# A helical minibinder against a Planctomycetota calcium-binding protein

Our target is a calcium-binding protein from Planctomycetota, or possibly one domain of it: MAAAVDLSPDGLLVIEGDADNNRIWVAQSRSGERLRVSIDGRSKDFPAANISLMKIFAGPGNDAVRVSRRVEIPTQIFGGDGHDRLAAGSGPTLIEGGDGRDRIRGGKGVNVLFGGAGNDRIVGGASTDYIIGGAGNDILRGGAGDDWIFGDATNSLPEGETDPLEYARRTMDVNRGDDIIHGGRGNDMVFAGHGNDRIRGGVGNDFLHGGGGNDRIRGERGDDELIGGAGNDDLRGGLGADVIRARDGEVDVIFADRLDELFVDDIDRIVRRGDGDSTDAGDALAASV

We start from this 63-residue minibinder: MDERVKKLREKAEKLLAEGKAQTFEFVYTLLDFYDAIKELKDEKERSEMIDAFLELATEGATQ

Folding the sequences together gives this model.
């Protein structure tokens, strides 16, 4: 495949790399009137007003794609195979990393970011973002805004299923990757999926679901809801009035204080945070069990 | 046109109209929609449905 840039009469700008390592840059003039597309140092200019959607296919190879923050055009970026670096502009943006170790950075607009296979690093940026790590050991950061973060999207729920934890228990799937997830600021929704995951809610009132495997979940600041899921989990509400749910028939370790509400099993170990002697772990503040 | 793709799109649109964008049901419907799109054989139809997916996701995120 040869590198190409084509603007259709209906306003679709298609940018294609080749099989080599490409550097693709999309910039917009200070006036906003011109859009410049550069591929490996060769550039073409287009009237920005004629463009309603951009699609960028980087192709095989270790590619770099950057859409300038001035660009507010809705954009789709597909990394392909290889270790890619993909950065959104400020419009609504979809990014698929593809296979390989990818680095994905969202922008100010709404982003839907798929890491794909391989050990990926994804940062959502500002605004509400949807982040799906995929297969492999991923590092996922929501950034600012109320984000939805999934460690592993291969567990799409079948028709009629609405509880990811219940579905995961029934399928007993093998480890899909150990992920590191940080919600950031805002009220975030985190589903780590299978694997032994490490989850930090950050600042805000977060929902943090470990899924399957032995997870470490820290709500941090705010009034958080922590769900350990299947496996032996380590759950810490942090600051604020947290809800901690660990009724899964497995042995969990729960670090709670008196502001927290606990839904736990008899076999779970409860450790009180910072209140002196931790041997106070025992009968919890379990709600209507 | 793929019947699964059509059903998932309609379900996502209905959930948006009902103000249910901040629910597990909507987000999983949206993700299932994308998975179904990726199975479409017709490149033009697949491309158009990816466009529709991004629009739905954007609307849901701003609701």
């Amino acid at each position: 495949m040869a590198a190409a840039v084509d603007l259709s009469p209906d306003g679709l700008l298609v940018i294609e790399g080749d099989a080599d390592n490409n550097r693709i840059w999309v910039a917009q003039s200070r006036s906003g009137e011109r859009l410049r597309v550069s591929i490996d140092g060769r550039s073409k200019d287009f009237p920005a007003a004629n463009i309603s959607l951009m699609k960028i296919f980087a192709g095989p190879g270790n590619d770099a794609v950057r859409v300038s923050r001035r660009v507010e055009i809705p954009t789709q970026i597909f990394g392909g195979d290889g270790h890619d670096r993909l950065a959104a502009g400020s419009g609504p943006t979809l990014i698929e990393g593809g296979d390989g170790r990818d680095r994905i950075r969202g922008g100010k607009g709404v982003n839907v970011l798929f890491g794909g296979a391989g050990n990926d690093r994804i940062v959502g940026g500002a605004s509400t973002d949807y982040i799906i790590g995929g297969a492999g050991n991923d590092i996922l950061r929501g950034g600012a805004g109320d984000d939805w973060i999934f460690g592993d999207a291969t567990n799409s729920l079948p028709e009629g299923e609405t509880d990811p934890l219940e579905y995961a228990r029934r399928t007993m799937d093998v480890n899909r990757g150990d992920d590191i997830i940080h919600g950031g600021r805002g009220n975030d929704m985190v589903f780590a999926g299978h694997g032994n995951d490490r989850i930090r809610g950050g600042v805000g009132n977060d929902f943090l679901h470990g899924g399957g495997g032995n997870d470490r979940i820290r709500g941090e600041r705010g009034d958080d809801e922590l769900i350990g899921g299947a496996g032996n989990d380590d759950l810490r509400g942090g600051l604020g009035a947290d809800v901690i749910r660990a009724r899964d028939g497995e042995v969990d370790v729960i670090f709670a204080d008196r502001l927290d509400e606990l839904f736990v099993d008899d076999i779970d170990r409860i450790v009180r945070r910072g209140d002196g002697d931790s041997t106070d772990a025992g009968d919890a503040l379990a709600a209507s069990v | 046109m793929d019947e699964r793709v059509k059903k998932l799109r309609e379900k996502a649109e209905k959930l948006l109209a009902e103000g249910k964008a901040q629910t597990f049901e909507f987000v999983y419907t949206l993700l299932d929609f994308y998975d179904a799109i990726k199975e479409l054989k017709d490149e033009k139809e697949r491309s158009e449905m990816i466009d529709a997916f991004l629009e739905l996701a954007t609307e849901g995120a701003t609701q």

The site is a face of strands bordered by loops. Binder helix 2 lies across an aromatic patch that includes target Y130, W148 and F150, while helix 3 covers target L94 and V112 and reaches the polar pair K55 and Q76. Every structure and binding outcome here is a computed prediction, with nothing measured at the bench. Each mutant is made from the best design so far, which we call the incumbent.

## Helix 2 and the loop leading into it

We begin with F24Y, and predicted affinity increases. Binder F24 rests on target W148, M189, F191 and F207. The tyrosine keeps W148 and F191 but trades the others for P164 and L165, and binder Q22 gains a hydrogen bond to W148. A more polar ring may suit this edge of the patch. The mutant becomes the incumbent.

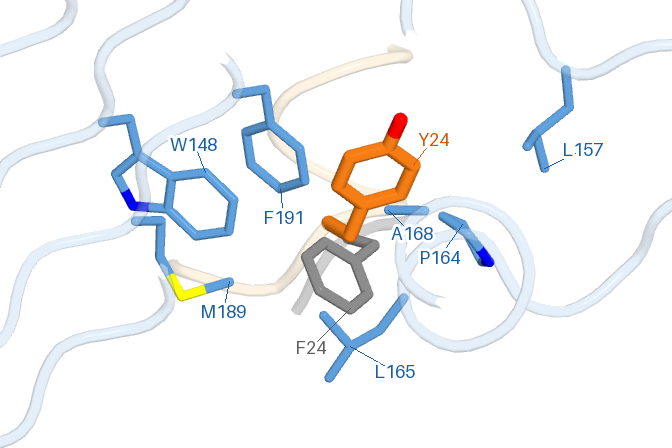
Binder F24Y near target W148, P164, L165 and F191, with the old side chain gray, the new one orange and target residues blue. Dashes in these pictures mark polar contacts in a single prediction; only those that persist from model to model count as bonds in the text.

Next come D32T and T62F, which give a far poorer predicted binder. In the incumbent, D32 hydrogen-bonds to target S156, while T62 only grazes target V110. The mutant cannot be placed reliably, so we cannot tell whether the trouble lies with that bond or with the bulky new ring.

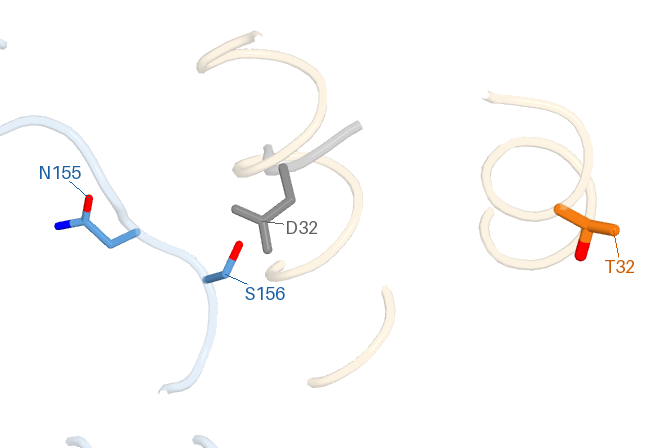
Binder D32T beside target N155 and S156, with the mutant overlaid on the incumbent's pose.

With D32Y alone, predicted affinity decreases sharply. A large ring replaces the small carboxylate that bonds to target S156, and no dependable binding mode emerges. In this background the tyrosine is poorly tolerated, though we have no trustworthy contacts to say why.

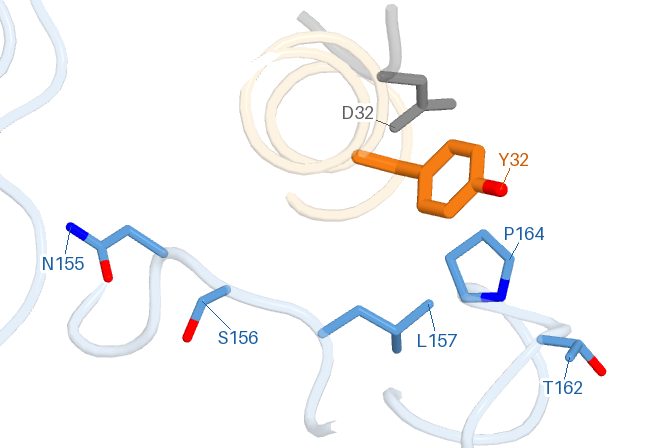
Binder D32Y with target N155, S156, L157 and P164.

Pairing T23I with L31P makes a much poorer predicted binder. Binder T23 merely brushes target W148, but L31 sits against target I132, F150 and T154. The mutant's placement is uncertain. Proline in the middle of helix 2 is the likelier culprit, since it removes both the leucine's bulk and a backbone hydrogen bond.

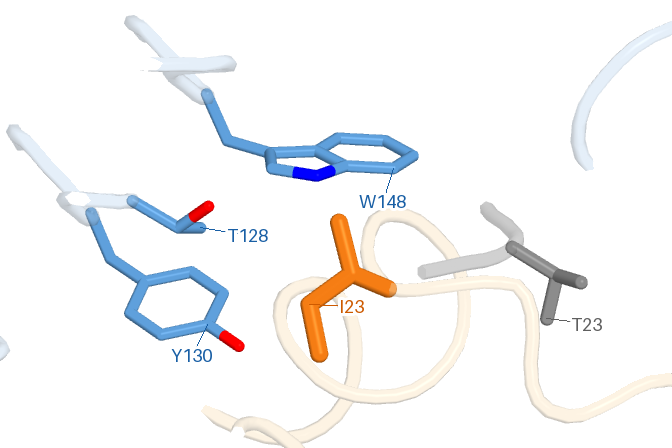
Binder T23I near target T128, Y130 and W148, superimposed on the incumbent's pose.

Now take Q22K with Y24P: predicted affinity increases. The lysine gives up the glutamine's hydrogen bonds to target Y130 and W148, and the proline keeps target W148 and P164 while losing L165 and F191. These contacts do not explain the gain. Proline is often comfortable at the start of a helix, where this one sits, but we cannot separate the edits. Both pass into the incumbent.

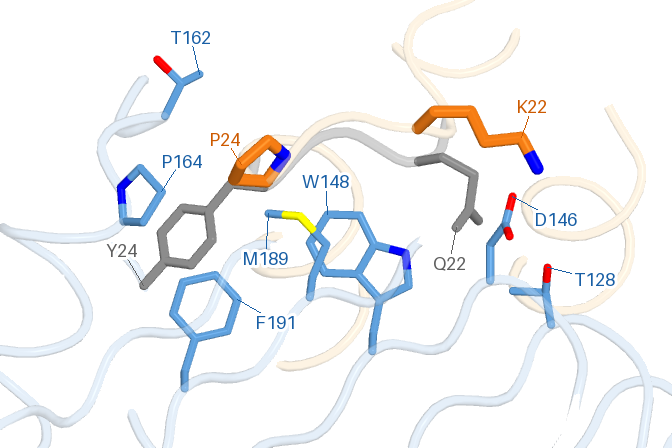
Binder Y24P and Q22K with target T128, W148, P164 and F191.

## The strands beneath helices 2 and 3

R4H together with S47Y yields a far poorer predicted binder. Position 4 loses its faint touch on target S156. Binder S47 hydrogen-bonds to target K55; the tyrosine makes a backbone hydrogen bond there and leans on target F57 and F78. The whole binder shifts, so accommodating the ring may cost it its fit elsewhere.

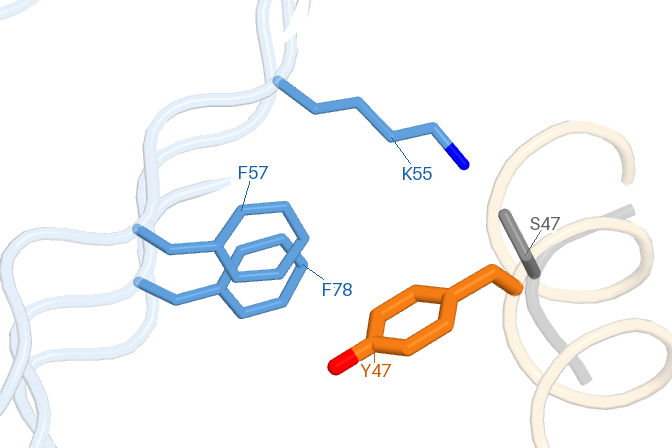
Binder S47Y with target K55, F57 and F78.

For T23W plus P24I, predicted affinity decreases steeply. Both positions lie by target W148 in the incumbent, and the mutant finds no convincing position on the target. Larger side chains may crowd the entrance to helix 2, or the helix may miss its proline.

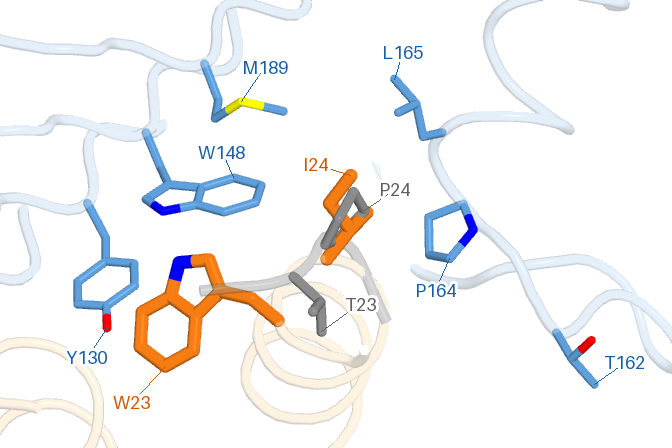
Binder P24I and T23W near target Y130, W148, P164 and L165.

The mutant carrying D51F and A61M is a much poorer predicted binder. Binder D51 forms a salt bridge with target K55 and a hydrogen bond with Q76; phenylalanine lies against both but can supply neither bond. M61 meets the same target residues as the alanine, V110, T128 and Y130, while binder L54 and T58 lose some packing. Lost polar pairing is a plausible cause, though the methionine may contribute.

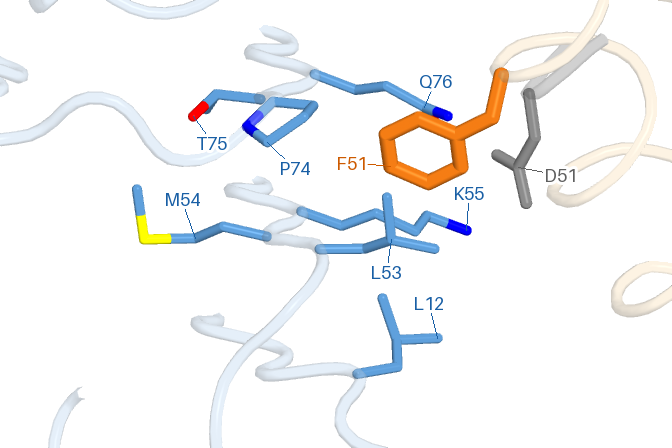
Binder D51F among target L53, K55, P74 and Q76.

What about L31V with D51E? Predicted affinity decreases greatly. The shorter valine holds target I132 but no longer reaches F150. Glutamate keeps the negative charge, yet loses the bonds to target K55 and Q76 and rests on L53 instead. Side-chain length seems to matter at one or both positions.

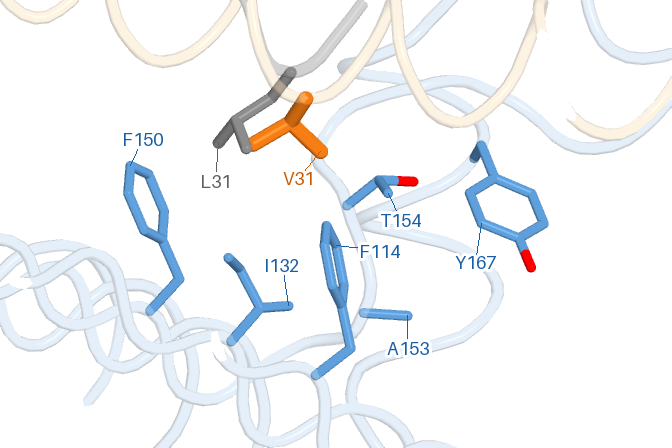
Binder L31V with target F114, I132 and F150.

Combining L31P, K38T and F53I gives a far poorer predicted binder. In the incumbent, L31 contacts target I132 and F150, K38 forms a salt bridge with target E96, and F53 covers target V112. We have no reliable arrangement for the mutant. A proline-distorted helix is again plausible, but the other edits could also hurt.

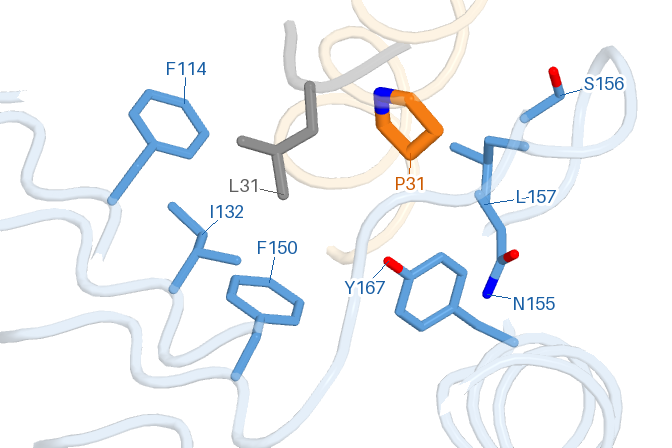
Binder L31P near target F114, I132 and F150, overlaid on the incumbent's pose.

## The flanks of the interface

K22Q, D32Y and L54F together make a better predicted binder. The restored Q22 hydrogen-bonds to target Y130 and W148 again. Y32 exchanges the aspartate's bond to the backbone of target S156 for broad packing on T154, N155, L157, P164, Y167 and A168. F54 keeps the leucine's contacts with target P92, T93 and L94 and extends to L53, P74, T75 and Q76. Helix 1 also engages, with binder R4 bonding to the backbone of target L157 and binder K11 touching target P164.

Remember that D32Y fares badly on its own. That earlier mutant has Y24 and L54 where this one has P24 and F54, so the tyrosine's fit apparently depends on its company. We carry all three edits forward without crediting any one.

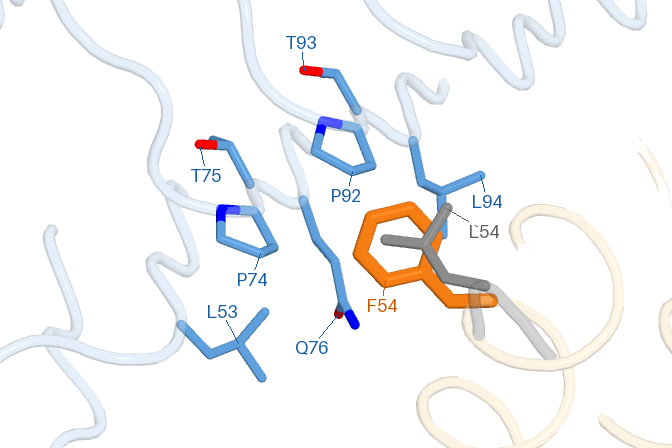
Binder L54F among target L53, P74, Q76, P92 and L94.

With L8A, predicted affinity decreases. Binder L8 only skims target L157 and P164, and alanine makes no lasting contact. However, binder R4 and K11 also lose their hold on those residues, which suggests that the leucine helps position helix 1.

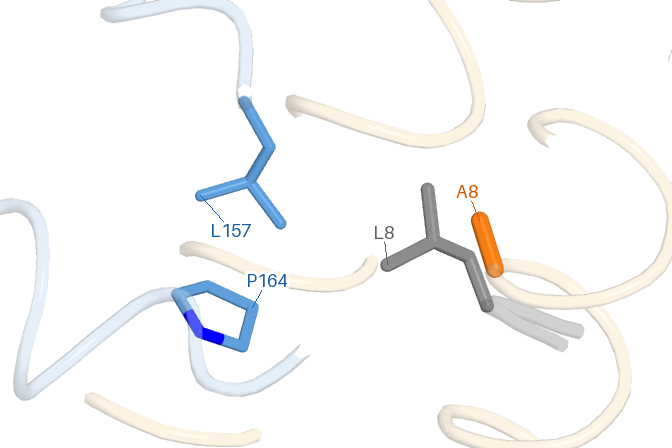
Binder L8A beside target L157 and P164.

Y34L and D51N produce a much poorer predicted binder. The incumbent's Y34 hydrogen-bonds to target E96 and lies against F114. Leucine has no hydroxyl for that bond, and asparagine lacks the charge that D51 offers target K55. Either loss could matter, but the modelled complex is too uncertain to show what happens.

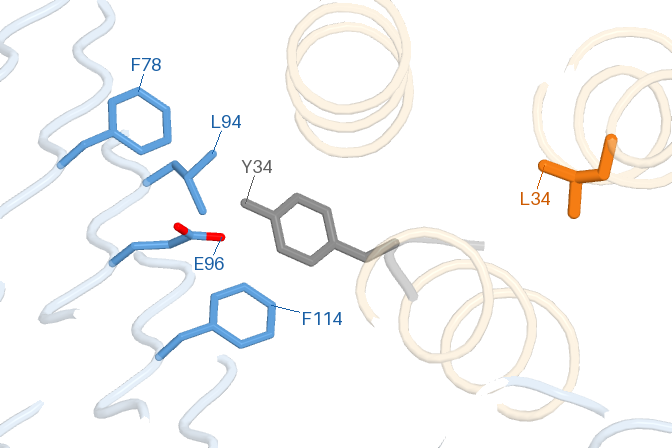
Binder Y34L near target L94, E96 and F114, superimposed on the incumbent's pose.

When we apply Y32D, F53V and T58V, predicted affinity decreases sharply. The aspartate recovers its bond to the backbone of target S156 but forfeits the ring's packing. Binder V53 falls short of target V112 and F114, while V58 still meets target P92. Binder R4 and K11 let go as well. Removing the aromatic surface probably accounts for much of the drop.

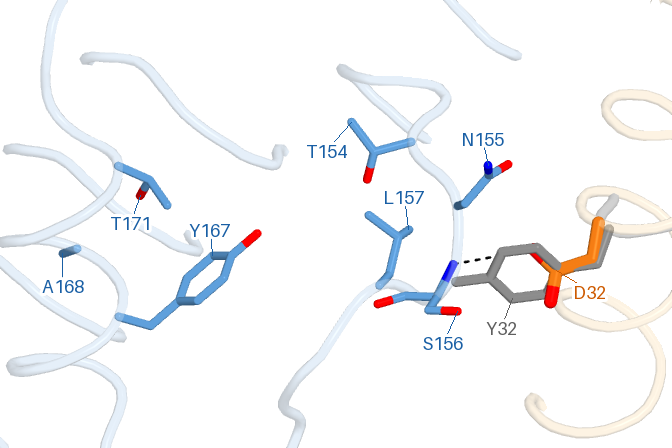
Binder Y32D with target T154, S156, L157, Y167 and A168.

## Around target F150 and the adjoining loop

The pair Y28M and L31M makes a poorer predicted binder. M28 retains target F150, L165 and A168, exchanging T154 for P164. M31 keeps target I132 and F150 but loses F114 and T154. Methionine is hydrophobic, yet its flexible chain may fill these spaces less snugly.

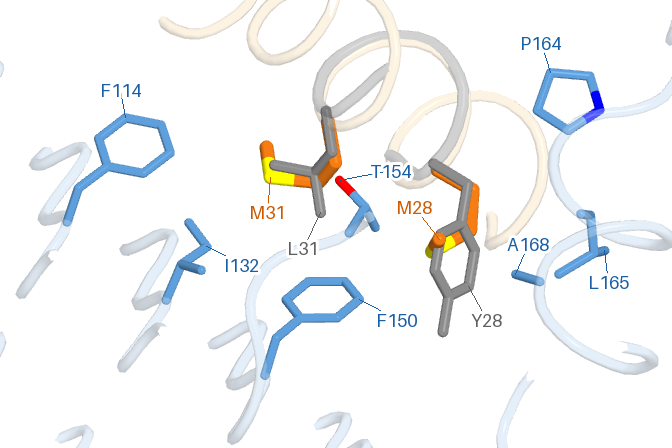
Binder Y28M and L31M with target F114, I132, F150, T154 and L165.

On making R4E, we see predicted affinity decrease greatly. Binder R4 hydrogen-bonds to the backbone of target L157, and a glutamate side chain cannot act as the same kind of donor. Reversing the charge might also disturb the binder itself. With no credible placement for the mutant, the cause stays open.

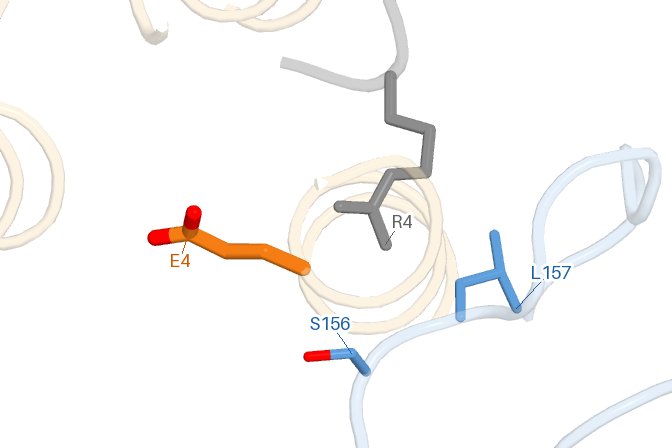
Binder R4E beside target S156 and L157, overlaid on the incumbent's pose.

## What this target wants from a binder

The best design overall is the incumbent produced by K22Q, D32Y and L54F: MDERVKKLREKAEKLLAEGKAQTPEFVYTLLYFYDAIKELKDEKERSEMIDAFFELATEGATQ

Its net changes from the start are F24P, D32Y and L54F. It is a far better predicted binder than the starting design, and its interface is modelled with confidence.

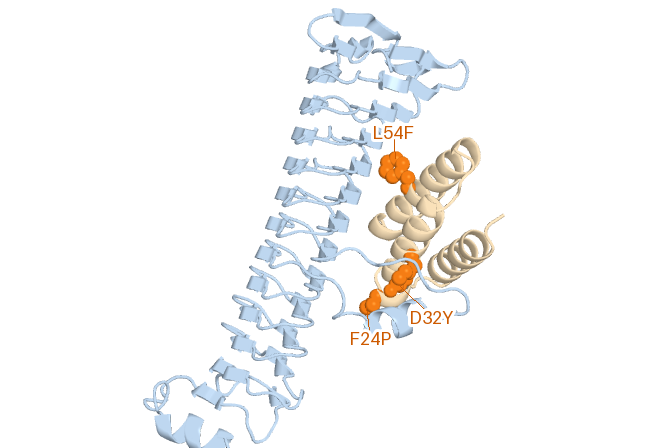
The whole final complex, with the target pale blue, the binder pale orange and side chains that differ from the start as orange spheres.

The predictions favor a closely fitted hydrophobic center, with binder V27, Y28 and L31 gathered around target F150 and binder F53 on target V112 and F114. On the flanks they favor aromatic rings, Y32 toward target L157 and Y167 and F54 toward target P74 and L94, in combination with Q22 and P24 at the entrance to helix 2.

They also favor keeping the polar partners: a short acid at binder 51 for target K55 and Q76, tyrosine at 34 for target E96, and arginine at 4 for the backbone of target L157, apparently supported by binder L8.

They disfavor proline within helix 2 at position 31, an acid at 4 and alanine at 8. Mutants with extra bulk at 23, 47 or 51, smaller side chains at 31 or 53, or methionines at 28 and 31 also fare worse, although each of those edits is seen only alongside others. As position 32 shows, an edit is best judged in the design that will carry it.